# Side-chain recognition at a helix of TusB

A leucine sits partway along a helix of the target, the sulfurtransferase complex subunit TusB from Rheinheimera, with a serine one turn before it and a glutamine next door. This mix of greasy and polar groups faces an 88-residue minibinder. The structures and effects described here are all computed by modelling, and none has been checked in the laboratory.

Target sequence: MQNIHFPLLLVYAGSDELLALPDLSALLQFLAQPQLLVYGADTLIDSAGLQWNLDAEHRLSETGRIWSLHELTLLVQRHFFAQDQCCASKIAAADIPALISLVQQDAEANA

Starting binder sequence: NNVVLTEYEIFEEEEIDEDGISLSAELSIEDNFALRVLVDKDDNIYIDSLRINIEDEDEYEEYKEQIKEGIDAMSKFIEEFLEKRAAQ

Co-folded model of the target and the binder:
Amino acid sequence: MQNIHFPLLLVYAGSDELLALPDLSALLQFLAQPQLLVYGADTLIDSAGLQWNLDAEHRLSETGRIWSLHELTLLVQRHFFAQDQCCASKIAAADIPALISLVQQDAEANA
Amino acid sequence: NNVVLTEYEIFEEEEIDEDGISLSAELSIEDNFALRVLVDKDDNIYIDSLRINIEDEDEYEEYKEQIKEGIDAMSKFIEEFLEKRAAQ
């Protein structure tokens, strides 16, 4: 049994696009999509900094890589820079959950 | 209606097996979708299995709302279970 820490950050392969998954319902709804509808998504980073991969059967497995707040901050800054956010380099948060919440808040504002 | 059943199974504390599972929740929608989520004695949440037999977007649109409703119900049930344990 594997323990995953919410909120999560989904990283789309080959893209600067990120998706925040704040809770179990959001994760399960994401996983319930047919693979044809999920563009390049195969990596999740949880609030402990643990990296998880999805396989073809939508099974999560821990990769053993651990992301620091600094590494994740750079990833999130790239996400906002790709959206023409003029102050992307100033984006920071006190911890990983707060950093992921910035991605969530931005997505909700632009919905 | 194509929402067949959401099945829930709760392991009582006196019935907790050696693996320490406190809750097993299962959602099944016909033969097209099955999801099982486990909660252990320390309130860790695991995706035990997920099976999707939906081949394209047109078929997914047929089941999309049922999947969403079932997942929302499952998540609410798990959250309520955890709240009750925290409140003792």

That leucine is the target's Leu28, initially met by the binder's Val37, Ile47 and Ile71. Every swap is in the binder, and each mutant is built on and compared with the baseline, the best design up to that point.

## p.Ile45Thr + p.Ile71Arg + p.Asp72Ser

With p.Ile45Thr + p.Ile71Arg + p.Asp72Ser, predicted affinity decreases, and no reliable complex emerges. In the baseline, strand residue Ile45 rests on the target's Leu24. From the binder's helix, Ile71 covers target Ser25, Leu28 and Gln29, while Asp72 hydrogen-bonds to Ser25 and Gln29. Putting a charge against Leu28 is plausibly costly, though any of the swaps could be responsible.

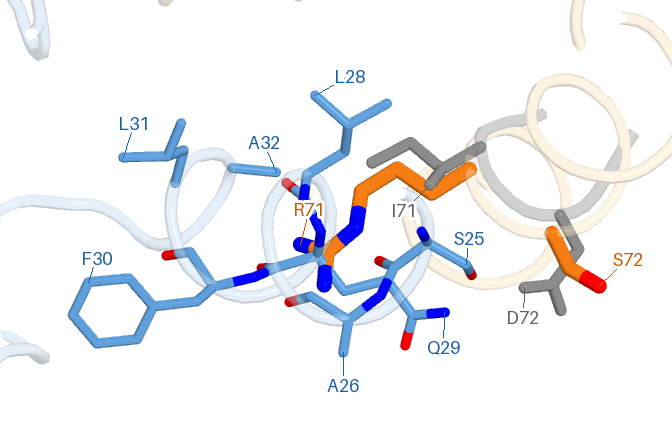
p.Ile71Arg + p.Asp72Ser overlaid on the earlier pose near target Ser25, Leu28 and Gln29, with old side chains gray, new ones orange and target residues blue. These views use one predicted model apiece and draw its polar contacts as dashes; the description keeps to bonds found in a majority of the models.

## p.Val37Trp + p.Ile71Phe + p.Met74Ile

The mutant p.Val37Trp + p.Ile71Phe + p.Met74Ile is expected to be a weaker binder. Its placement on the target is uncertain. All the original side chains reach the target's Leu28, Met74 only marginally. The replacements remain hydrophobic, so crowding by the aromatic rings is a reasonable suspicion.

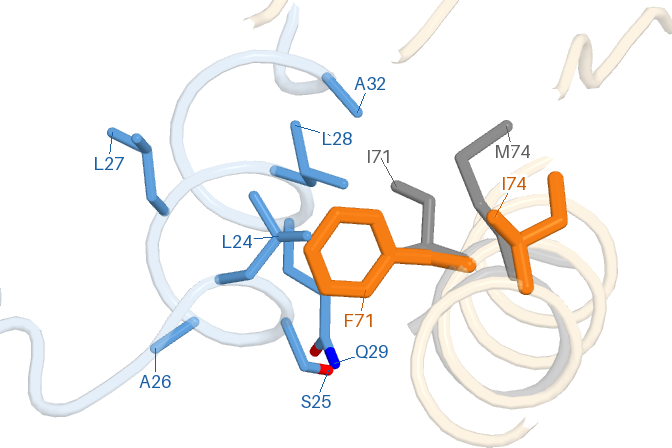
p.Ile71Phe + p.Met74Ile overlaid on the earlier pose, with target Leu24, Leu28 and Gln29.

## p.Asp43Asn + p.Tyr60Leu + p.Ile71Val

Together, p.Asp43Asn + p.Tyr60Leu + p.Ile71Val are predicted to be deleterious, again without a dependable binding geometry. The binder's Asp43 has no lasting contact to lose, but its Tyr60 lies against target Pro34 and Leu37. Shrinking both Tyr60 and Ile71 may leave too little surface against the target.

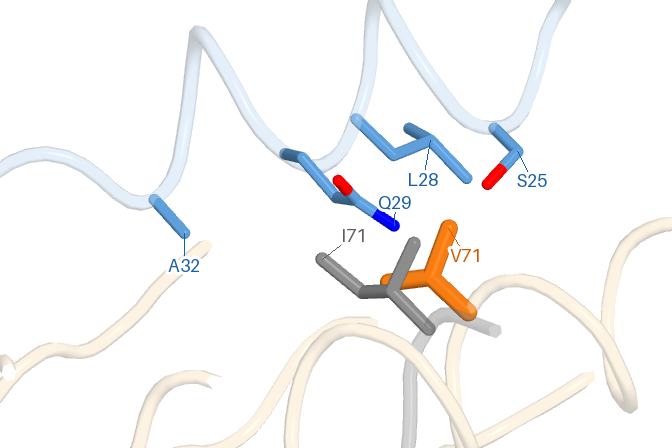
p.Ile71Val beside target Ser25, Leu28, Gln29 and Ala32.

## p.Ile54Tyr + p.Glu55Leu + p.Ile67Val + p.Ser75Arg

Predicted affinity falls with p.Ile54Tyr + p.Glu55Leu + p.Ile67Val + p.Ser75Arg, and the model cannot place the binder convincingly. Loop residues 54 and 55 have no persistent target partner in the baseline, and Ile67 only grazes target Ala32. Ser75, however, hydrogen-bonds to the backbone of target Ser25, a close approach that may leave no room for arginine.

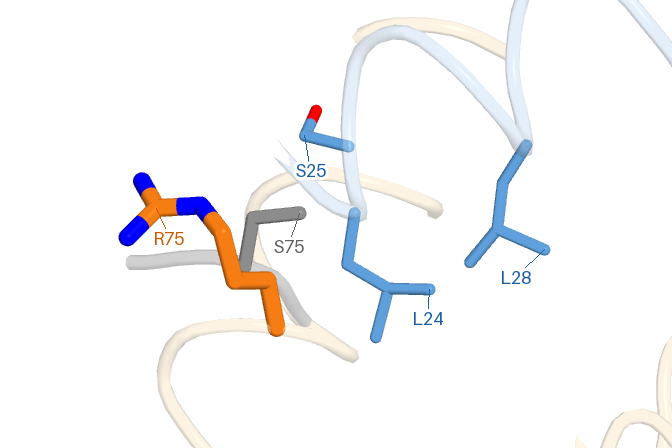
p.Ser75Arg beside target Leu24, Ser25 and Leu28.

## p.Ser49Val

The single swap p.Ser49Val gives a large increase in predicted affinity and becomes the baseline. Serine at this strand position makes no consistent contact, whereas valine nestles against the target's Leu31 and His58. The gain probably comes from covering these side chains with a nonpolar group, perhaps helped by valine's preference for strands.

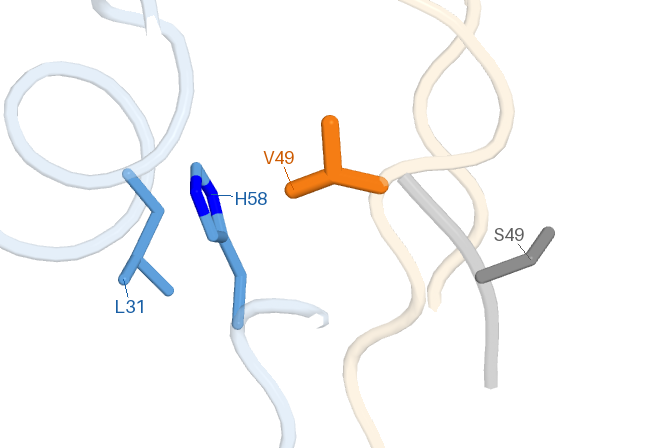
p.Ser49Val with target Leu31 and His58, the old binder overlaid on the new pose.

## p.Tyr46Phe + p.Ile47Leu + p.Val49Glu

The combination p.Tyr46Phe + p.Ile47Leu + p.Val49Glu is expected to bind more weakly. Glu49 gives up valine's contacts, and Leu47 keeps target Leu31 and reaches His58 but leaves Leu27 and Leu28. New contacts, from Phe46 to target Arg59 and from binder Leu50 to target Ala32, apparently cannot make up for the thinner cover over the leucines.

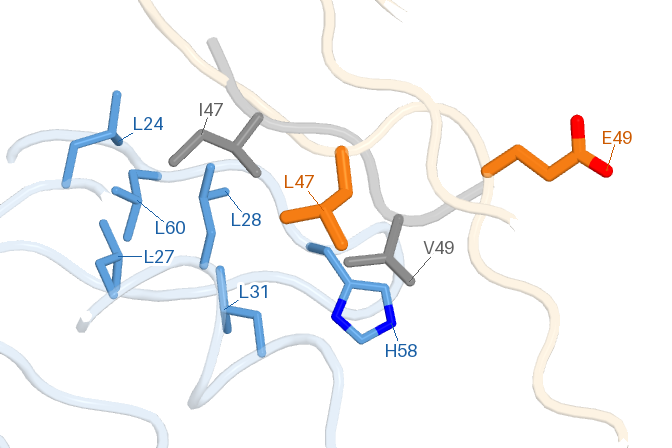
p.Ile47Leu + p.Val49Glu with target Leu27, Leu28, Leu31 and His58.

## p.Val37His + p.Asn44Trp + p.Glu79Phe

For p.Val37His + p.Asn44Trp + p.Glu79Phe, predicted affinity drops sharply, and no trustworthy pose remains. In the baseline, Asn44 just brushes target Gln2 and Asn3, and Glu79 skims target Leu24. Val37 sits directly on the target's Leu28, where a polar imidazole may fit poorly, although the bulky swaps elsewhere could also contribute.

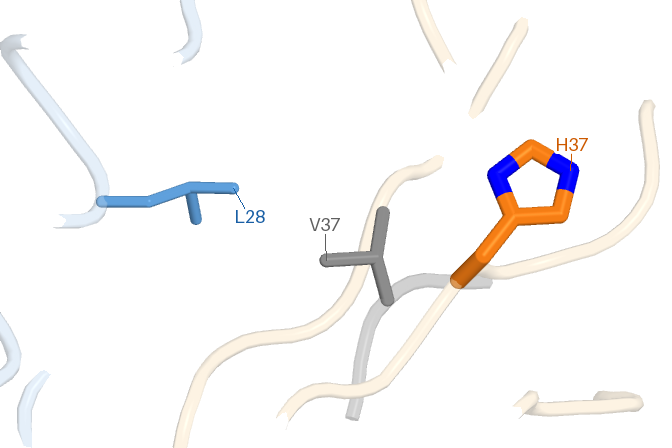
p.Val37His overlaid on the earlier pose beside target Leu28.

## p.Phe33Met + p.Val37His + p.Asp43Ser + p.Asp72Lys

The mutant p.Phe33Met + p.Val37His + p.Asp43Ser + p.Asp72Lys is expected to be a much weaker binder, with an unresolved binding mode. It replaces Phe33, which touches target Ala32, and Asp43, at the fringe near target Asn3. Lysine cannot accept hydrogen bonds as Asp72 can. The recurrence of p.Val37His casts suspicion on that swap without isolating it.

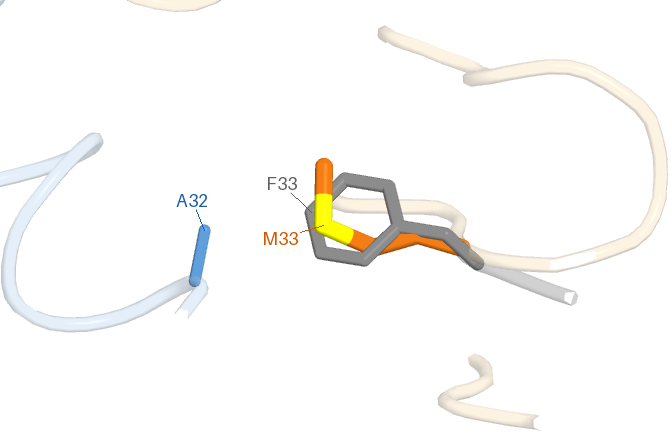
p.Phe33Met overlaid on the earlier pose beside target Ala32.

## p.Asp43Gly + p.Lys68Asn + p.Ala73Glu

Predicted affinity increases with p.Asp43Gly + p.Lys68Asn + p.Ala73Glu, and all are carried forward. Gly43 stays marginally in reach of target Asn3, Asn68 lies against target Gln29 as lysine does, and position 73 remains outside the interface. The binder's Ile52 even loses its contact with target Pro34. The contacts do not account for the gain.

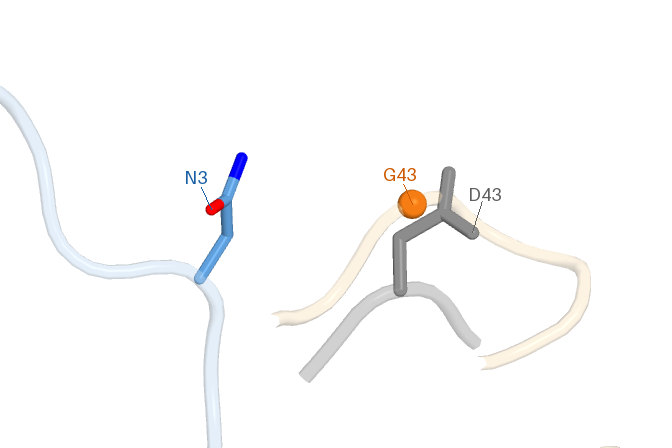
p.Asp43Gly beside target Asn3.

## p.Glu18Gly + p.Ser24Leu + p.Val49Ser

The set p.Glu18Gly + p.Ser24Leu + p.Val49Ser is predicted to be neutral, so the baseline stands. Binder positions 18 and 24 do not engage the target, and reverting to Ser49 forfeits the contact with target His58. Ile47 picks up that histidine while releasing Leu27, and Ile45 and Ile52 gain target Leu24 and Ala32, respectively. Such repacking may compensate, suggesting that valine's advantage depends on its surroundings.

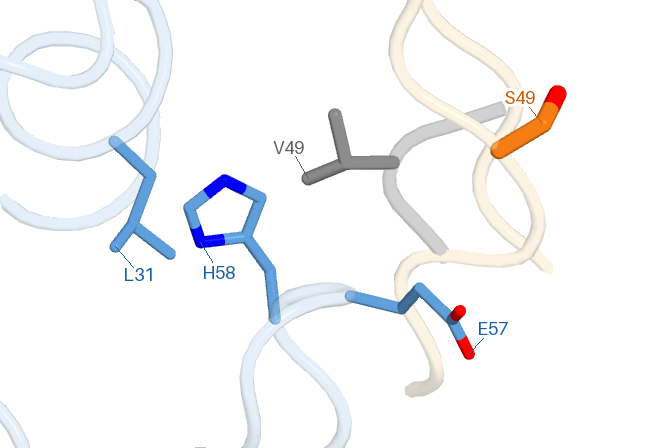
p.Val49Ser with target Leu31, Glu57 and His58.

## p.Asn68Ser

On its own, p.Asn68Ser is predicted to be deleterious. Asparagine simply lies against the target's Gln29, whereas Ser68 hydrogen-bonds to it through both backbone and side chain, so the contact pattern offers no clear explanation. One possibility is that these bonds merely replace bonds to water, while the smaller residue covers less surface.

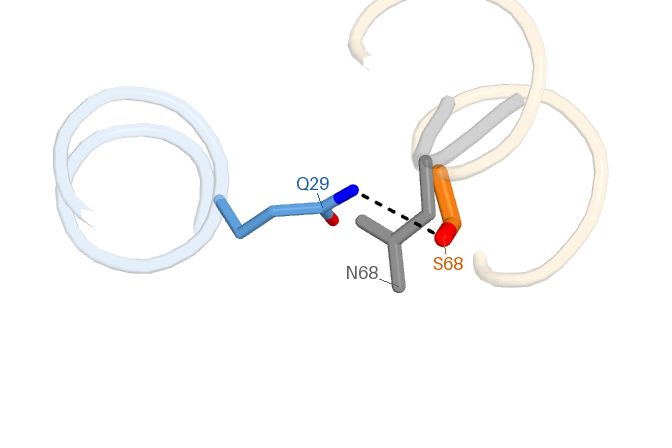
p.Asn68Ser beside target Gln29.

## p.Gly43Ser + p.Tyr60Met + p.Ile71Val

A large decrease in predicted affinity follows p.Gly43Ser + p.Tyr60Met + p.Ile71Val. Val71 retains isoleucine's partners, but Met60 holds only target Pro34, where tyrosine also covers Gln33. Ser43 slips away from target Asn3, and the binder's Asp72 loses its hydrogen bond to target Gln29, although Ile52 regains Pro34. As with the earlier trimming of positions 60 and 71, a looser fit of the binder's helix is plausible.

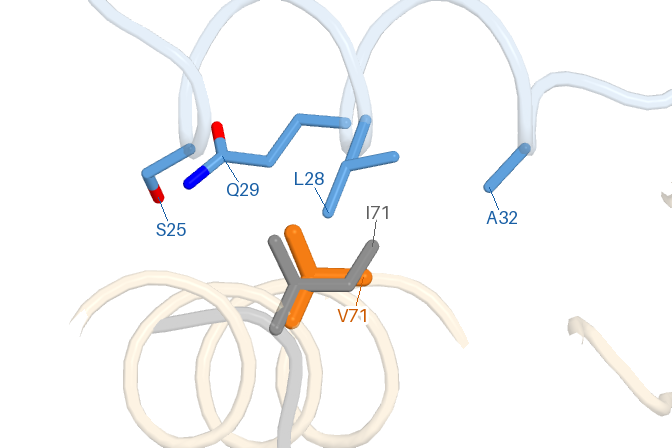
p.Ile71Val with target Ser25, Leu28, Gln29 and Ala32.

## p.Ile52Glu + p.Glu57Leu + p.Ser75Ala

The mutant p.Ile52Glu + p.Glu57Leu + p.Ser75Ala is expected to be a stronger binder and takes over as the baseline. Leu57 turns a glancing contact with target Leu37 into nonpolar packing, and Ala75 stays against target Leu24 and Ser25 without serine's hydrogen bond. Glu52 drops isoleucine's faint contacts, while the neighbouring Arg51 now hydrogen-bonds to the backbone of target Leu31, Ala32 and Gln33.

Arginine suits the free carbonyls typical of a helix end. These gains may outweigh the losses, which include a salt bridge from binder Asp48 to target Arg59, but no single swap can take the credit.

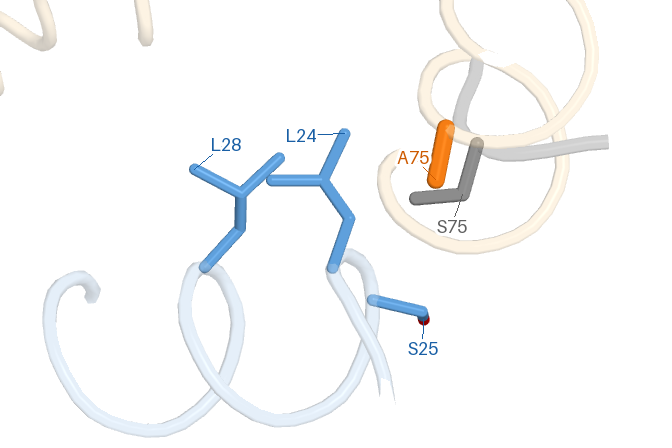
p.Ser75Ala beside target Leu24, Ser25 and Leu28.

## p.Phe33Leu + p.Ile47His + p.Leu57Ile + p.Ile67Ala

With p.Phe33Leu + p.Ile47His + p.Leu57Ile + p.Ile67Ala, predicted affinity decreases. His47 hydrogen-bonds to the backbone of target His58 but abandons Leu28 and Leu31, probably a poor trade. The binder's Leu33 and Ala67 fall short of target Ala32, and Arg51 loses its bonds to target Leu31 and Ala32. Ile57 does extend its reach to target Leu36.

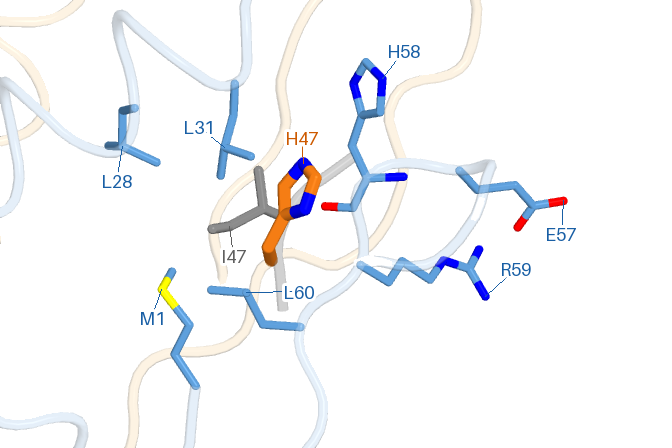
p.Ile47His with target Leu28, Leu31 and His58.

## p.Arg51Tyr + p.Ile67Ser + p.Ile78Gln

The swaps p.Arg51Tyr + p.Ile67Ser + p.Ile78Gln are predicted to be strongly deleterious, leaving the complex poorly defined. Tyrosine cannot reproduce arginine's fan of hydrogen bonds to the target backbone. Polar groups also replace Ile78, which rests on target Leu24, and Ile67, near target Ala32, so separate parts of the interface may suffer at once.

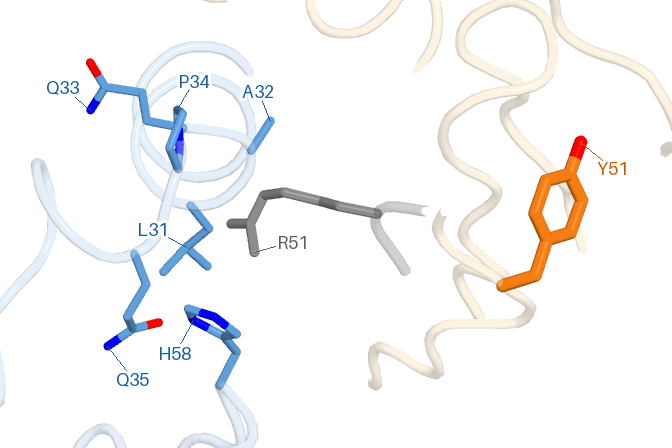
p.Arg51Tyr overlaid on the earlier pose, with target Leu31, Ala32, Gln33 and Pro34.

## p.Glu55Lys

Predicted affinity is essentially unchanged by p.Glu55Lys, and the baseline is retained. Glutamate skims the target's Pro34 and Gln35, lysine only Pro34, and the binder's Arg51 loses its bond to target Ala32. Tolerance of a charge reversal suggests that this loop position is largely exposed to water.

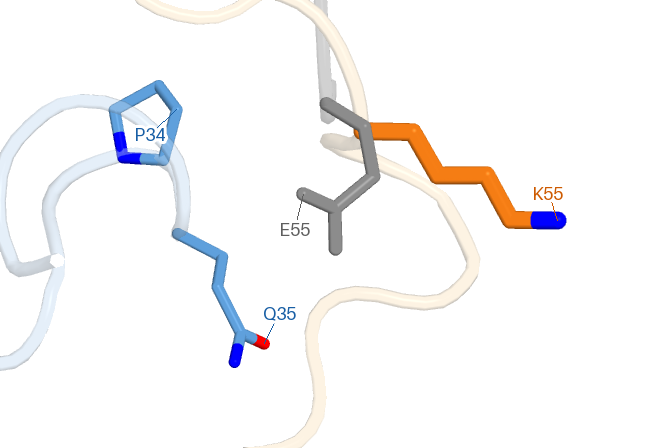
p.Glu55Lys beside target Pro34 and Gln35.

## p.Met74Ala

Truncation by p.Met74Ala is expected to give a weaker binder. Methionine only grazes the target's Leu28, yet without it the binder's Leu35 also leaves Leu28, and Arg51 loses its bonds to target Leu31 and Gln33. Met74 therefore seems to brace the binder, holding other side chains in position.

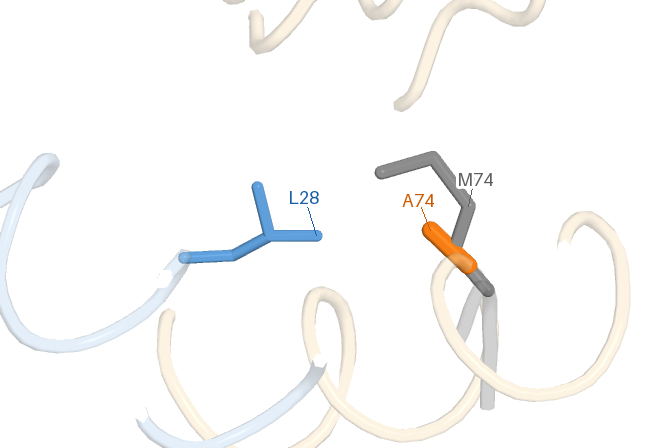
p.Met74Ala beside target Leu28.

## p.Phe33Leu + p.Gly43Leu + p.Glu55Lys + p.Glu59Thr

The combination p.Phe33Leu + p.Gly43Leu + p.Glu55Lys + p.Glu59Thr is predicted to be beneficial and becomes the baseline. The binder's Leu33 loses target Ala32, but Ile54 takes up that contact, and Arg51 gains target His58 while giving up its bond to Ala32. Leu43 and Lys55 remain peripheral, and Thr59 has no regular partner. Since p.Glu55Lys alone is predicted to be neutral, the other swaps or their interplay probably matter, though the contacts single out none.

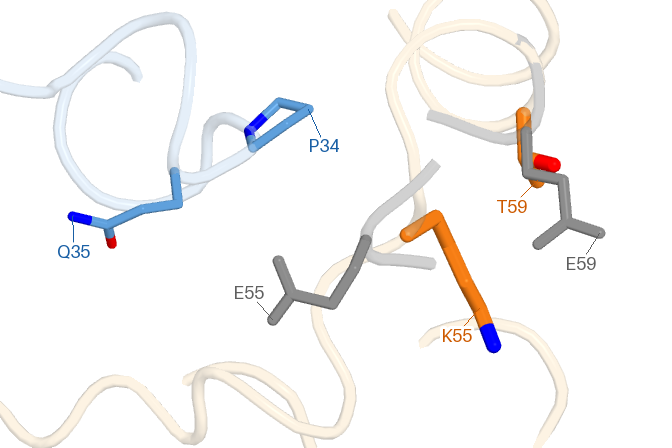
p.Glu55Lys + p.Glu59Thr with target Pro34 and Gln35.

## p.Tyr60Asp + p.Asn68Thr + p.Ala75Pro

For p.Tyr60Asp + p.Asn68Thr + p.Ala75Pro, predicted affinity decreases steeply, and no credible docking arrangement is found. All lie in the binder's helix. Aspartate removes the ring covering target Gln33 and Pro34, threonine alters the partner of target Gln29, and proline may distort the helix where it meets target Leu24 and Ser25.

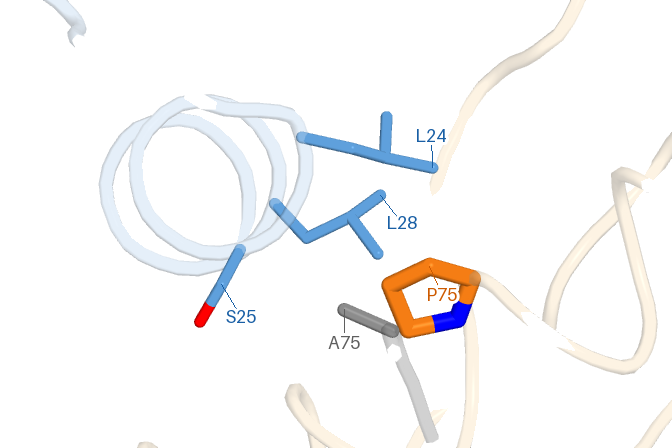
p.Ala75Pro beside target Leu24, Ser25 and Leu28.

## What TusB wants from a binder

The best design is the baseline established by p.Phe33Leu + p.Gly43Leu + p.Glu55Lys + p.Glu59Thr. It also inherits Val49, Glu52, Leu57, Asn68, Glu73 and Ala75. Its interface is modelled with confidence, and it is expected to be a much stronger binder than the starting design.

Final binder sequence: NNVVLTEYEIFEEEEIDEDGISLSAELSIEDNLALRVLVDKDLNIYIDVLRENIKDLDTYEEYKEQINEGIDEMAKFIEEFLEKRAAQ

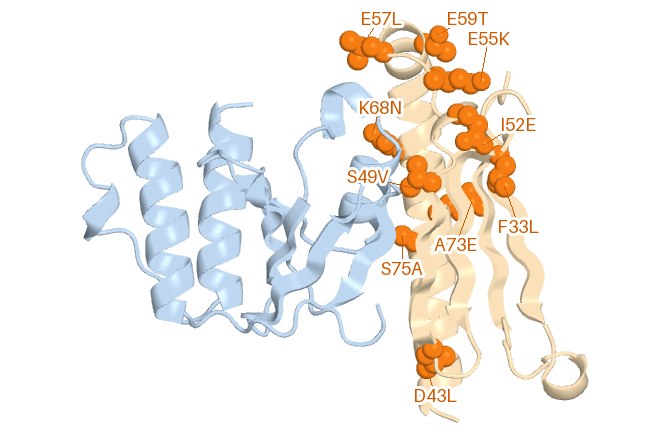
The final complex, with the target pale blue, the binder pale orange and side chains that differ from the start as orange spheres.

The predictions favor an aliphatic cradle for the target's Leu28, formed by binder Leu35, Val37, Ile47 and Ile71, with Met74 in support. Ile47 also covers target Leu31 and Met1, while Ile45 pairs backbone to backbone with Met1. Valine is beneficial at binder position 49 when first introduced, but appears dispensable later.

Around this centre, the modelled interface favors a small binder residue at 75, with Ile78 beside it on target Leu24. Binder Asp72 accepts a hydrogen bond from target Ser25, and asparagine is preferred to serine at 68, opposite target Gln29. At the other end, binder Arg51 bonds to the target backbone, Tyr60 covers target Pro34, and Leu57 meets target Leu37.

The predictions argue against aromatic or charged replacements around the target's Leu28, arginine or proline at binder position 75, and trimming Tyr60 or Met74. Apart from Met74, these warnings rest on combined swaps. Overall, they favor preserving close nonpolar packing over exchanging it for an extra hydrogen bond.